# A nanobody against a PadR family transcriptional regulator

The target is a PadR family transcriptional regulator.

Target sequence: MVREPIERLKEKVLKENLWLFILRLLRDGEVYAYELRRRIQEEFGFLAGKVTSYKVLYLLEKGGYVEAHKEGRRVYYKVTSKGLTQLDKAEKFLREVSESISKTSISKKKNKDNNDAC

Starting nanobody, numbered sequentially rather than by an antibody scheme: QLQLVESGGGLVQAGGSMRLSCAASRNIRSDIVGWHRQAPGKQRELVAKIHGLVENYADSVKGRFTISRDNTKNTVYLQMNSLKVEDTAVYYCAAWRFDSPDIYWGQGTQVTVSS

Structure prediction before any mutation:
């Protein structure tokens, strides 16, 4: 069966942008690395791959978007100000995309009498 | 403790549309919220559920029903389009945590689809 285009969009957004959801999760507080995948599933409803999650965390730390902190045998992550800026930029970009694809035709937006006749 | 109150049910002609609402007594952003239905003499069945950004639907309603959530109102909706007589049932809202066996149920709202 050919899957619906919307299902492909959902998969690609979630699967290929794990960094977005990690940064969003860390905005609410630092997270124990071992619990990261469970917290993402709990909050966003999808299961991130274990290997992928570690790779993304490594790249985020290398880029200065998150910081690791050891406490005993546990590694915790927190977001940096640079990471928060990336999250804000992503949020703005996604809003702009949504607005662009939801625009009505020119004929429905001719004047103020017509714009919200619905 | 979580209380769920359904609303929006009633009588509708086949082919019509209806939206059900499920208002929660607390924030349900992290909960799985599902709509179940029970027709007379039948077992209660899951129709749709939402968990975070992920939605799931029973085959019998896929393409016709849409579940959605408004976290600012602690409310989950079921938009039902192209309704059929077979959709007649009591619809229940349910909520549970990802890793908990506990399920909280609403009292139900009747949906009747007439031919």
């Amino acid at each position: 069966m050919v899957r619906e285009p919307i299902e492909r969009l959902k998969e690609k957004v979630l699967k290929e942008n794990l960094w977005l959801f990690i940064l969003r999760l860390l905005r609410d507080g630092e997270v124990y690395a071992y619990e990261l995948r469970r917290r993402i599933q709990e909050e966003f409803g999808f299961l991130a791959g274990k290997v992928t999650s570690y790779k993304v965390l490594y790249l985020l730390e290398k880029g200065g978007y998150v910081e690791a902190h050891k406490e005993g045998r546990r590694v915790y992550y927190k977001v940096t100000s640079k990471g928060l800026t990336q999250l804000d930029k992503a949020e703005k970009f996604l809003r702009e995309v949504s607005e662009s694809i939801s625009k009505t035709s020119i004929s429905k937006k001719k004047n103020k009498d017509n714009n919200d006749a619905c | 403790q979580l209380q769920l109150v359904e609303s929006g049910g009633g009588l509708v002609q086949a082919g019509g549309s209806m939206r059900l609402s499920c208002a929660a007594s607390r924030n349900i952003r992290s909960d799985i919220v599902g709509w179940h239905r029970q027709a007379p003499g039948k077992q209660r069945e899951l129709v749709a559920k939402i968990h975070g950004l992920v939605e799931n639907y029973a085959d019998s309603v896929k393409g016709r029903f849409t579940i959605s959530r408004d976290n600012t109102k602690n409310t989950v909706y079921l938009q039902m389009n192209s309704l059929k007589v077979e959709d007649t049932a009591v619809y229940y809202c349910a909520a549970w945590r990802f890793d908990s066996p506990d399920i909280y149920w609403g009292q139900g709202t009747q949906v009747t689809v007439s031919s």

All structures and binding outcomes described here are computed predictions, and none is an experimental measurement.

## CDR1 and the target's glutamate pair

Round 1 makes Arg29Lys/Ser30Asn/Gly52Thr in the starting nanobody. In CDR1, Arg29 forms a salt bridge with target Glu43, and Ser30 hydrogen-bonds to the same residue. Gly52 in CDR2 grazes target Glu43, Phe44 and Gly45. The variant is a poorer predicted binder, so the start remains the running best. The altered nanobody cannot be placed reliably on the target. All three mutations lie around target Glu43 and may disturb the fit there, but their effects cannot be separated.

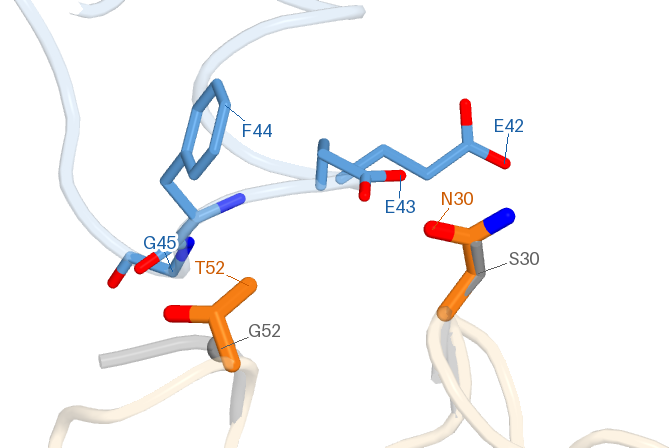
Ser30Asn and Gly52Thr laid onto the earlier pose near target Glu42, Glu43, Phe44 and Gly45, with old side chains gray, new ones orange and target residues blue. Each close-up shows one of several predicted models, with close polar atoms joined by dashes; the text counts only contacts that most of the models share.

Round 2 tries Ser30Tyr/Glu55Tyr/Phe98Asn. Ser30 holds its hydrogen bond to target Glu43, Glu55 in CDR2 forms a salt bridge with target Lys10, and Phe98 in CDR3 rests against target Gln41. Computed binding goes down, and no dependable structure emerges. Tyrosine cannot supply the negative charge that pairs with the target lysine, which is one plausible cost among several.

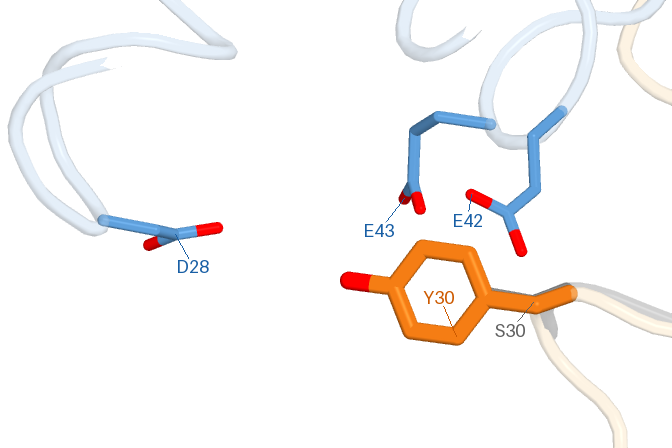
Ser30Tyr laid onto the earlier pose, with target Asp28, Glu42 and Glu43.

Round 3 brings Ser30Asp/Leu53Phe/Phe98Tyr. Besides the binder's contacts to target Glu43 and Gln41, this involves Leu53 in CDR2, which nestles against target Leu14 and Phe21 and shares a backbone hydrogen bond with target Phe44. The variant is predicted to bind worse, and its position is uncertain. Aspartate could be repelled by the target's glutamates, and phenylalanine may be too large for the leucine's site.

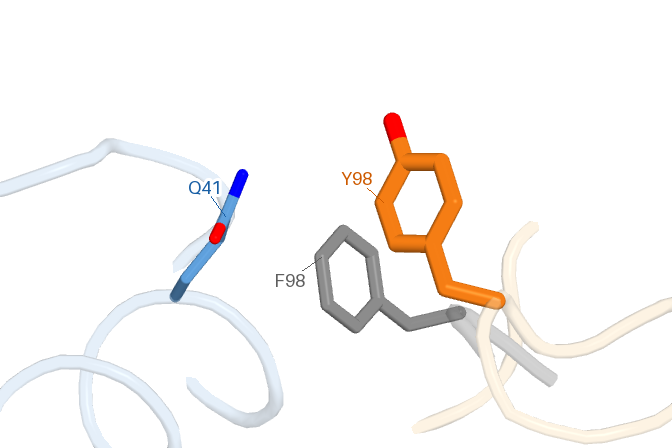
Phe98Tyr superimposed on the earlier pose beside target Gln41.

## CDR2, the target backbone and a hydrophobic patch

In round 4 the mutations are Arg29Leu/His51Leu/Glu55Asp. Arg29 and Glu55 pair with target Glu43 and Lys10, respectively. Binder His51 hydrogen-bonds to the backbone of target Gln41 and Glu42 while lying against Glu42 and Gly45. The modelled interface deteriorates, leaving no trustworthy contacts to inspect. A leucine side chain makes neither salt bridges nor hydrogen bonds, so lost polar contacts at positions 29 and 51 are a reasonable suspicion.

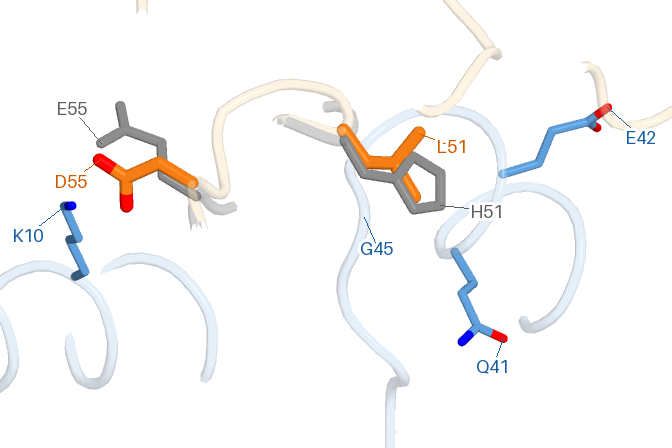
His51Leu and Glu55Asp laid onto the earlier pose, with target Lys10, Gln41, Glu42 and Gly45.

Round 5 stays within CDR2, with His51Gln/Leu53Ile/Glu55Gln. The old residues engage, in order, the target backbone, the patch formed by target Leu14 and Phe21, and target Lys10. The combination is predicted to be damaging, and the binding geometry is unresolved. Each substitute keeps some of the original character, but glutamine differs from histidine in reach, isoleucine branches closer to the backbone than leucine, and Gln55 lacks a charge. Any of these differences could matter.

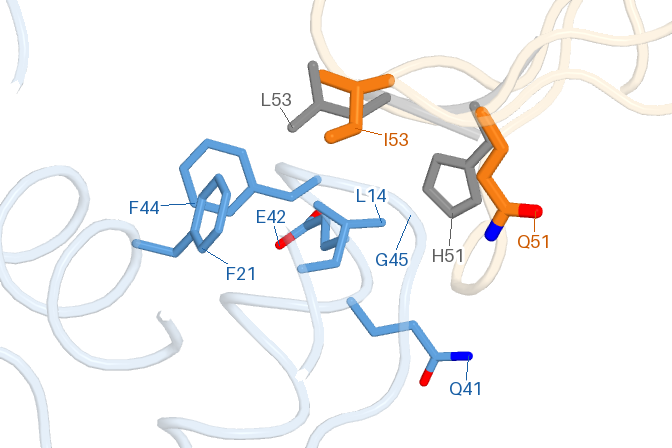
His51Gln and Leu53Ile overlaid on the earlier pose, with target Leu14, Phe21, Gln41, Glu42, Phe44 and Gly45.

Round 6 makes Leu53Ala alone, shortening the side chain that meets target Leu14 and Phe21. The result is a poorer predicted binder with no well-defined placement. Alanine could in principle keep the backbone hydrogen bond to target Phe44, so the loss probably reflects the missing hydrophobic bulk. A methyl group would cover little of the two nonpolar target residues.

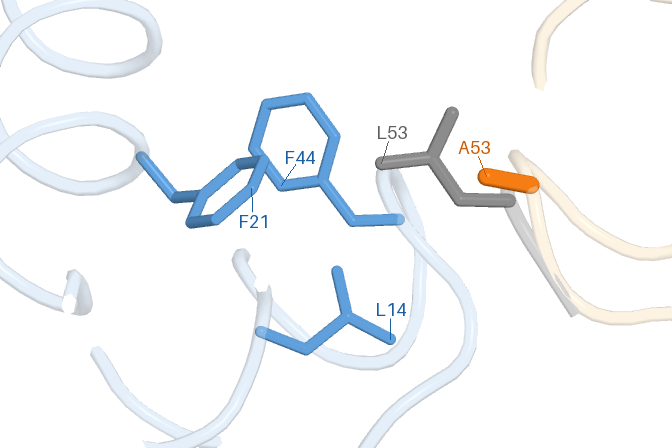
Leu53Ala laid onto the earlier pose, with target Leu14, Phe21 and Phe44.

## The binder loops along the target helix

Round 7 introduces Gly52Ile/Phe98Leu/Asp99Glu. Gly52 skims the target from Glu43 to Gly45, Phe98 leans on target Gln41, and Asp99 only brushes target Arg38. Computed binding falls, and the complex is too uncertain to reveal new contacts. Glycine takes little room and permits unusual backbone angles, so a branched isoleucine may crowd or strain CDR2, although the CDR3 mutations could also contribute.

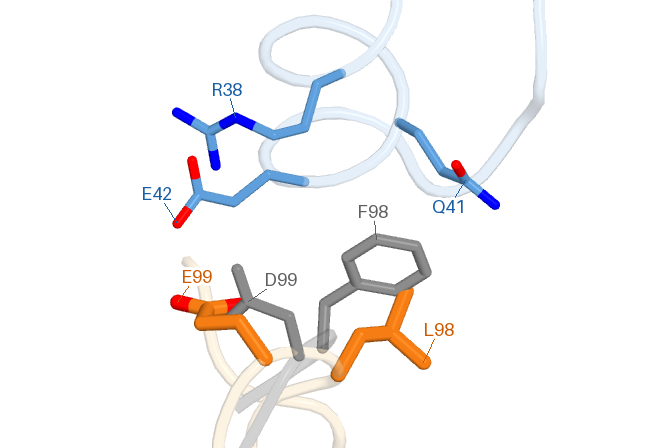
Phe98Leu and Asp99Glu superimposed on the earlier pose, with target Arg38, Gln41 and Glu42.

Round 8 applies Arg29Gln/Ser30Lys/Phe98His, replacing both CDR1 partners of target Glu43 and the ring that meets target Gln41. This variant is predicted to bind worse, and the starting design stays the running best. No reliable arrangement is available to explain why. Moving the positive charge from position 29 to 30 is apparently not enough in this combination, despite the acidic target surface nearby.

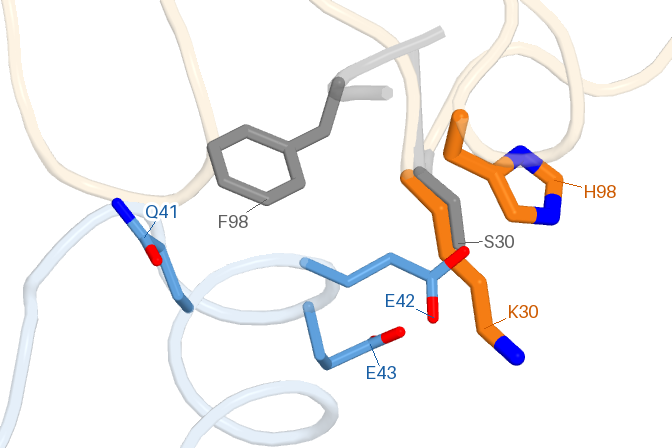
Ser30Lys and Phe98His laid onto the earlier pose, with target Gln41, Glu42 and Glu43.

## The charged contacts and the target loop

Round 9 tests Glu55Asp by itself, taking one methylene out of the binder's partner for target Lys10. The modelled interface improves, and this variant becomes the running best. Asp55 keeps the salt bridge. The shorter side chain may hold its charge in place with less flexibility to lose, though the contacts themselves show no difference. In hindsight, the loss in round 4 more likely involves one or both of the leucines introduced there.

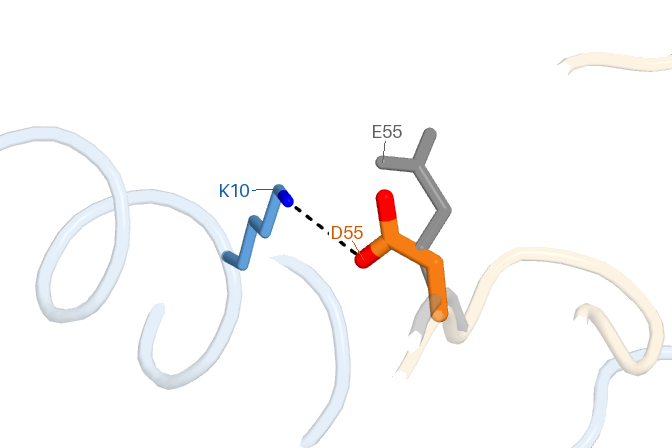
Glu55Asp beside target Lys10.

Round 10 adds Ser30Arg to the design carrying Asp55, replacing the serine that hydrogen-bonds to target Glu43. Computed binding goes down sharply, and the mutation is not kept. The nanobody no longer has a convincing position on the target. Charge alone would favor arginine beside two glutamates, and the contacts offer no explanation. The long side chain may be hard to accommodate in this particular sequence, where it directly follows Arg29.

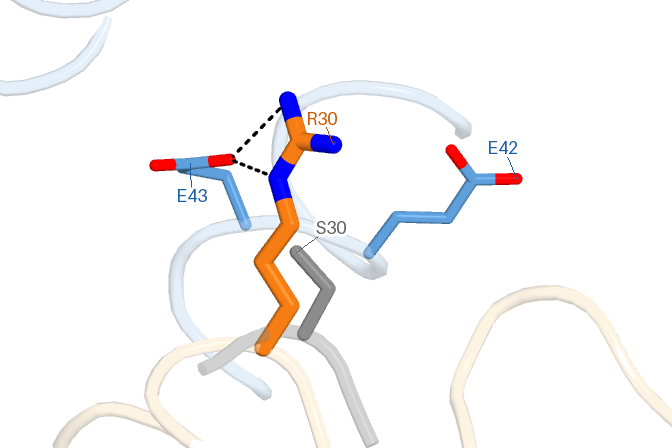
Ser30Arg with target Glu42 and Glu43.

Round 11 alters CDR2 through His51Asn/Gly52Phe/Val54Leu. His51 bonds to the backbone of target Gln41 and Glu42, Gly52 lightly contacts the next stretch of the target, and Val54 sits against the target loop residues Gly45 and Phe46. The variant is a far poorer predicted binder and cannot be positioned with any assurance. Asparagine may fall short of the backbone, while the two larger residues may push CDR2 away from the target loop.

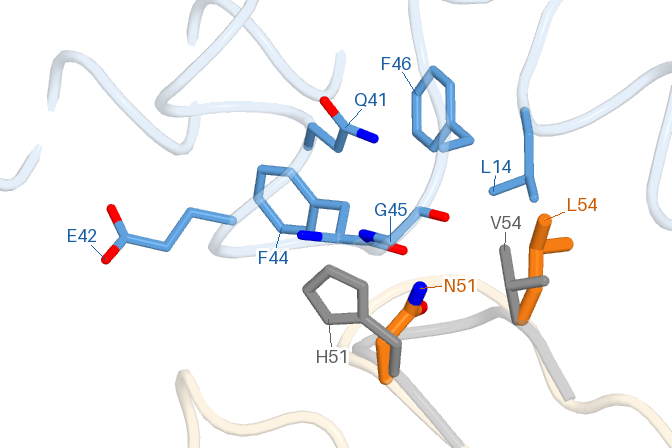
Val54Leu and His51Asn laid onto the earlier pose, with target Leu14, Gln41, Glu42, Phe44, Gly45 and Phe46.

## CDR3 and CDR1 around target Glu42

Round 12 changes CDR3 with Trp96Thr/Phe98Leu/Asp102Ile. In the running best, Phe98 lies against target Gln41 and Glu42, whereas Trp96 and Asp102 have no persistent partner on the target. The variant is predicted to bind better, and all three mutations are carried forward. Leu98 touches the same two target residues, so an aromatic ring appears unnecessary there. Thr96 and Ile102 gain no lasting contact, leaving the improvement unexplained by the interface itself. A change in loop shape, or one less negative charge on a binder facing glutamates, might contribute.

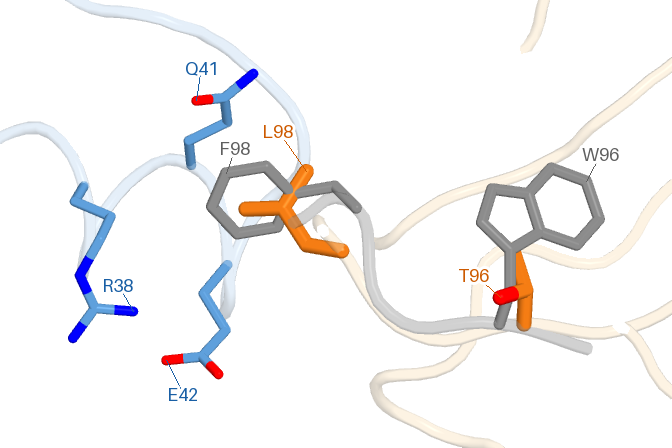
Phe98Leu and Trp96Thr with target Arg38, Gln41 and Glu42.

Round 13 makes Arg29Lys/Ser30Arg/Ile103Val. At this stage neither Arg29 nor Ile103 contacts the target consistently, and Ser30 only grazes target Glu42 and Glu43. Computed binding goes up, making this the running best. Arg30 forms salt bridges with both target glutamates and lies along Glu43. Lys29 comes close to the like-charged target Arg24, and Val103 makes no regular contact.

The new salt bridges are a plausible source of the gain, yet Ser30Arg alone is predicted to be very damaging in round 10. Its effect therefore seems to depend on Lys29, Val103, the earlier CDR3 mutations or some combination of them.

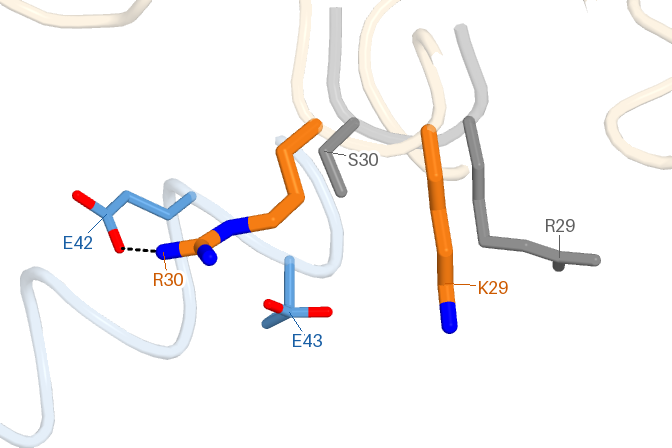
Ser30Arg and Arg29Lys with target Glu42 and Glu43.

## Where the target helix meets the loop

Round 14 tries Lys29Arg/Gly52Arg/Asp99Ser. Lys29 is near target Arg24, Gly52 skims target Glu43, Phe44 and Gly45, and Asp99 brushes target Arg38. The modelled interface deteriorates, and the running best is unchanged. Arg29 and Ser99 have no stable target contacts. Arg52, however, lies against all three of the glycine's neighbors, forms a salt bridge with target Glu43, and hydrogen-bonds to the backbone of target Glu42 and Glu43. Meanwhile, binder His51 loses its hydrogen bonds to the backbone of target Gln41 and Glu42. The arginine may be gaining its contacts at the expense of more valuable ones.

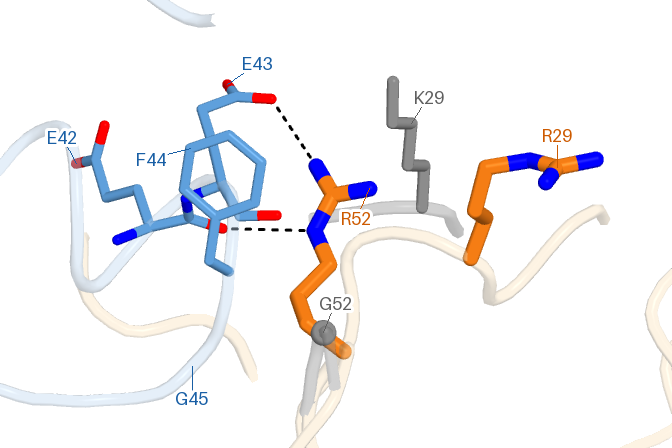
Gly52Arg and Lys29Arg with target Glu42, Glu43, Phe44 and Gly45.

Round 15 combines Lys29Asn/His51Thr/Asp55Glu. These replace the lysine near target Arg24, the histidine bonded to the target backbone and the aspartate paired with target Lys10. The variant is predicted to bind much worse, with no credible binding geometry. Threonine is probably too short to reproduce the histidine's hydrogen bonds, and Asp55Glu reverses the mutation favored in round 9. Any relief from removing the like charge at position 29 does not compensate.

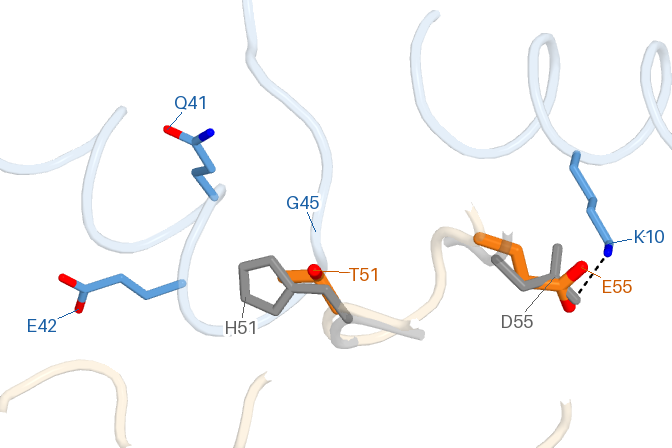
His51Thr and Asp55Glu overlaid on the earlier pose, with target Lys10, Gln41, Glu42 and Gly45.

Round 16 makes the single mutation Val54Tyr, where the valine rests on target Gly45 and Phe46. It is predicted to be strongly damaging and is dropped. Tyr54 keeps both contacts and also reaches target Leu14, but binder Leu98 loses touch with target Glu42. The large ring may shift the way the whole nanobody sits, although such modest contact changes do not fully account for so large a loss.

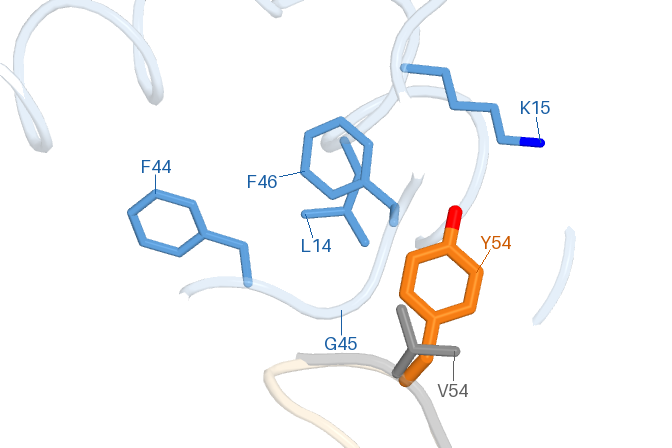
Val54Tyr with target Leu14, Lys15, Phe44, Gly45 and Phe46.

Round 17 tests Arg30Tyr, replacing the arginine that bridges target Glu42 and Glu43. Computed binding declines, so Arg30 stays. Tyr30 still lies against target Glu43, but both salt bridges are gone. In this background, position 30 appears to benefit from positive charge, for which bulk alone is no substitute.

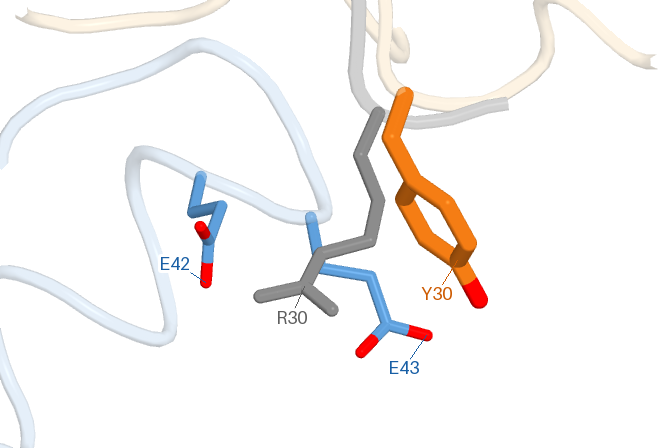
Arg30Tyr with target Glu42 and Glu43.

## The interface as a whole

The best design overall is that of round 13, which differs from the start by Arg29Lys/Ser30Arg/Glu55Asp/Trp96Thr/Phe98Leu/Asp102Ile/Ile103Val. It is a far better predicted binder than the starting nanobody, and its interface is modelled with moderate confidence.

Final sequence: QLQLVESGGGLVQAGGSMRLSCAASRNIKRDIVGWHRQAPGKQRELVAKIHGLVDNYADSVKGRFTISRDNTKNTVYLQMNSLKVEDTAVYYCAATRLDSPIVYWGQGTQVTVSS

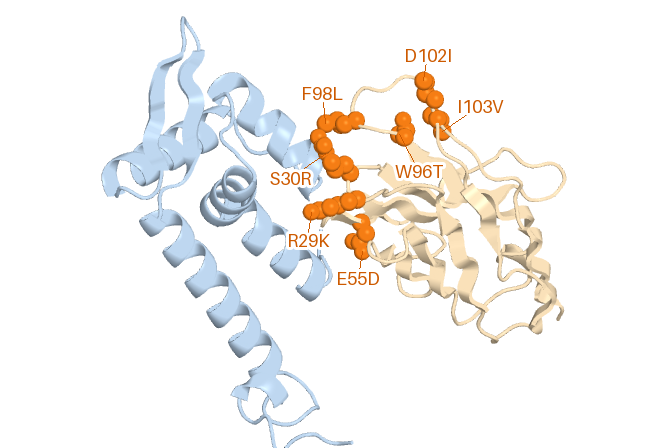
The whole final complex, with the target pale blue, the binder pale orange and the side chains that differ from the start shown as orange spheres.

The predictions favor a binder whose CDR2 fits closely where the target helix runs into a loop. His51 supplies hydrogen bonds to the backbone of target Gln41 and Glu42. Leu53 provides a medium-sized hydrophobic side chain for target Leu14 and Phe21, along with a backbone bond to target Phe44. A compact Val54 suits target Gly45 and Phe46, and at position 55 aspartate is preferred to glutamate opposite target Lys10.

Along the target helix, leucine serves at binder position 98 against target Gln41 and Glu42. Arginine at position 30 is favored for target Glu42 and Glu43, though that preference is seen only alongside Lys29 and the altered CDR3.

The predictions argue against trimming Leu53 to alanine, enlarging Val54 to tyrosine or exchanging an established Arg30 for tyrosine. Every variant that replaces His51 or Gly52 is also a poorer predicted binder, although each carries other mutations too. Larger side chains that add local contacts are not favored here when existing contacts elsewhere are lost in return.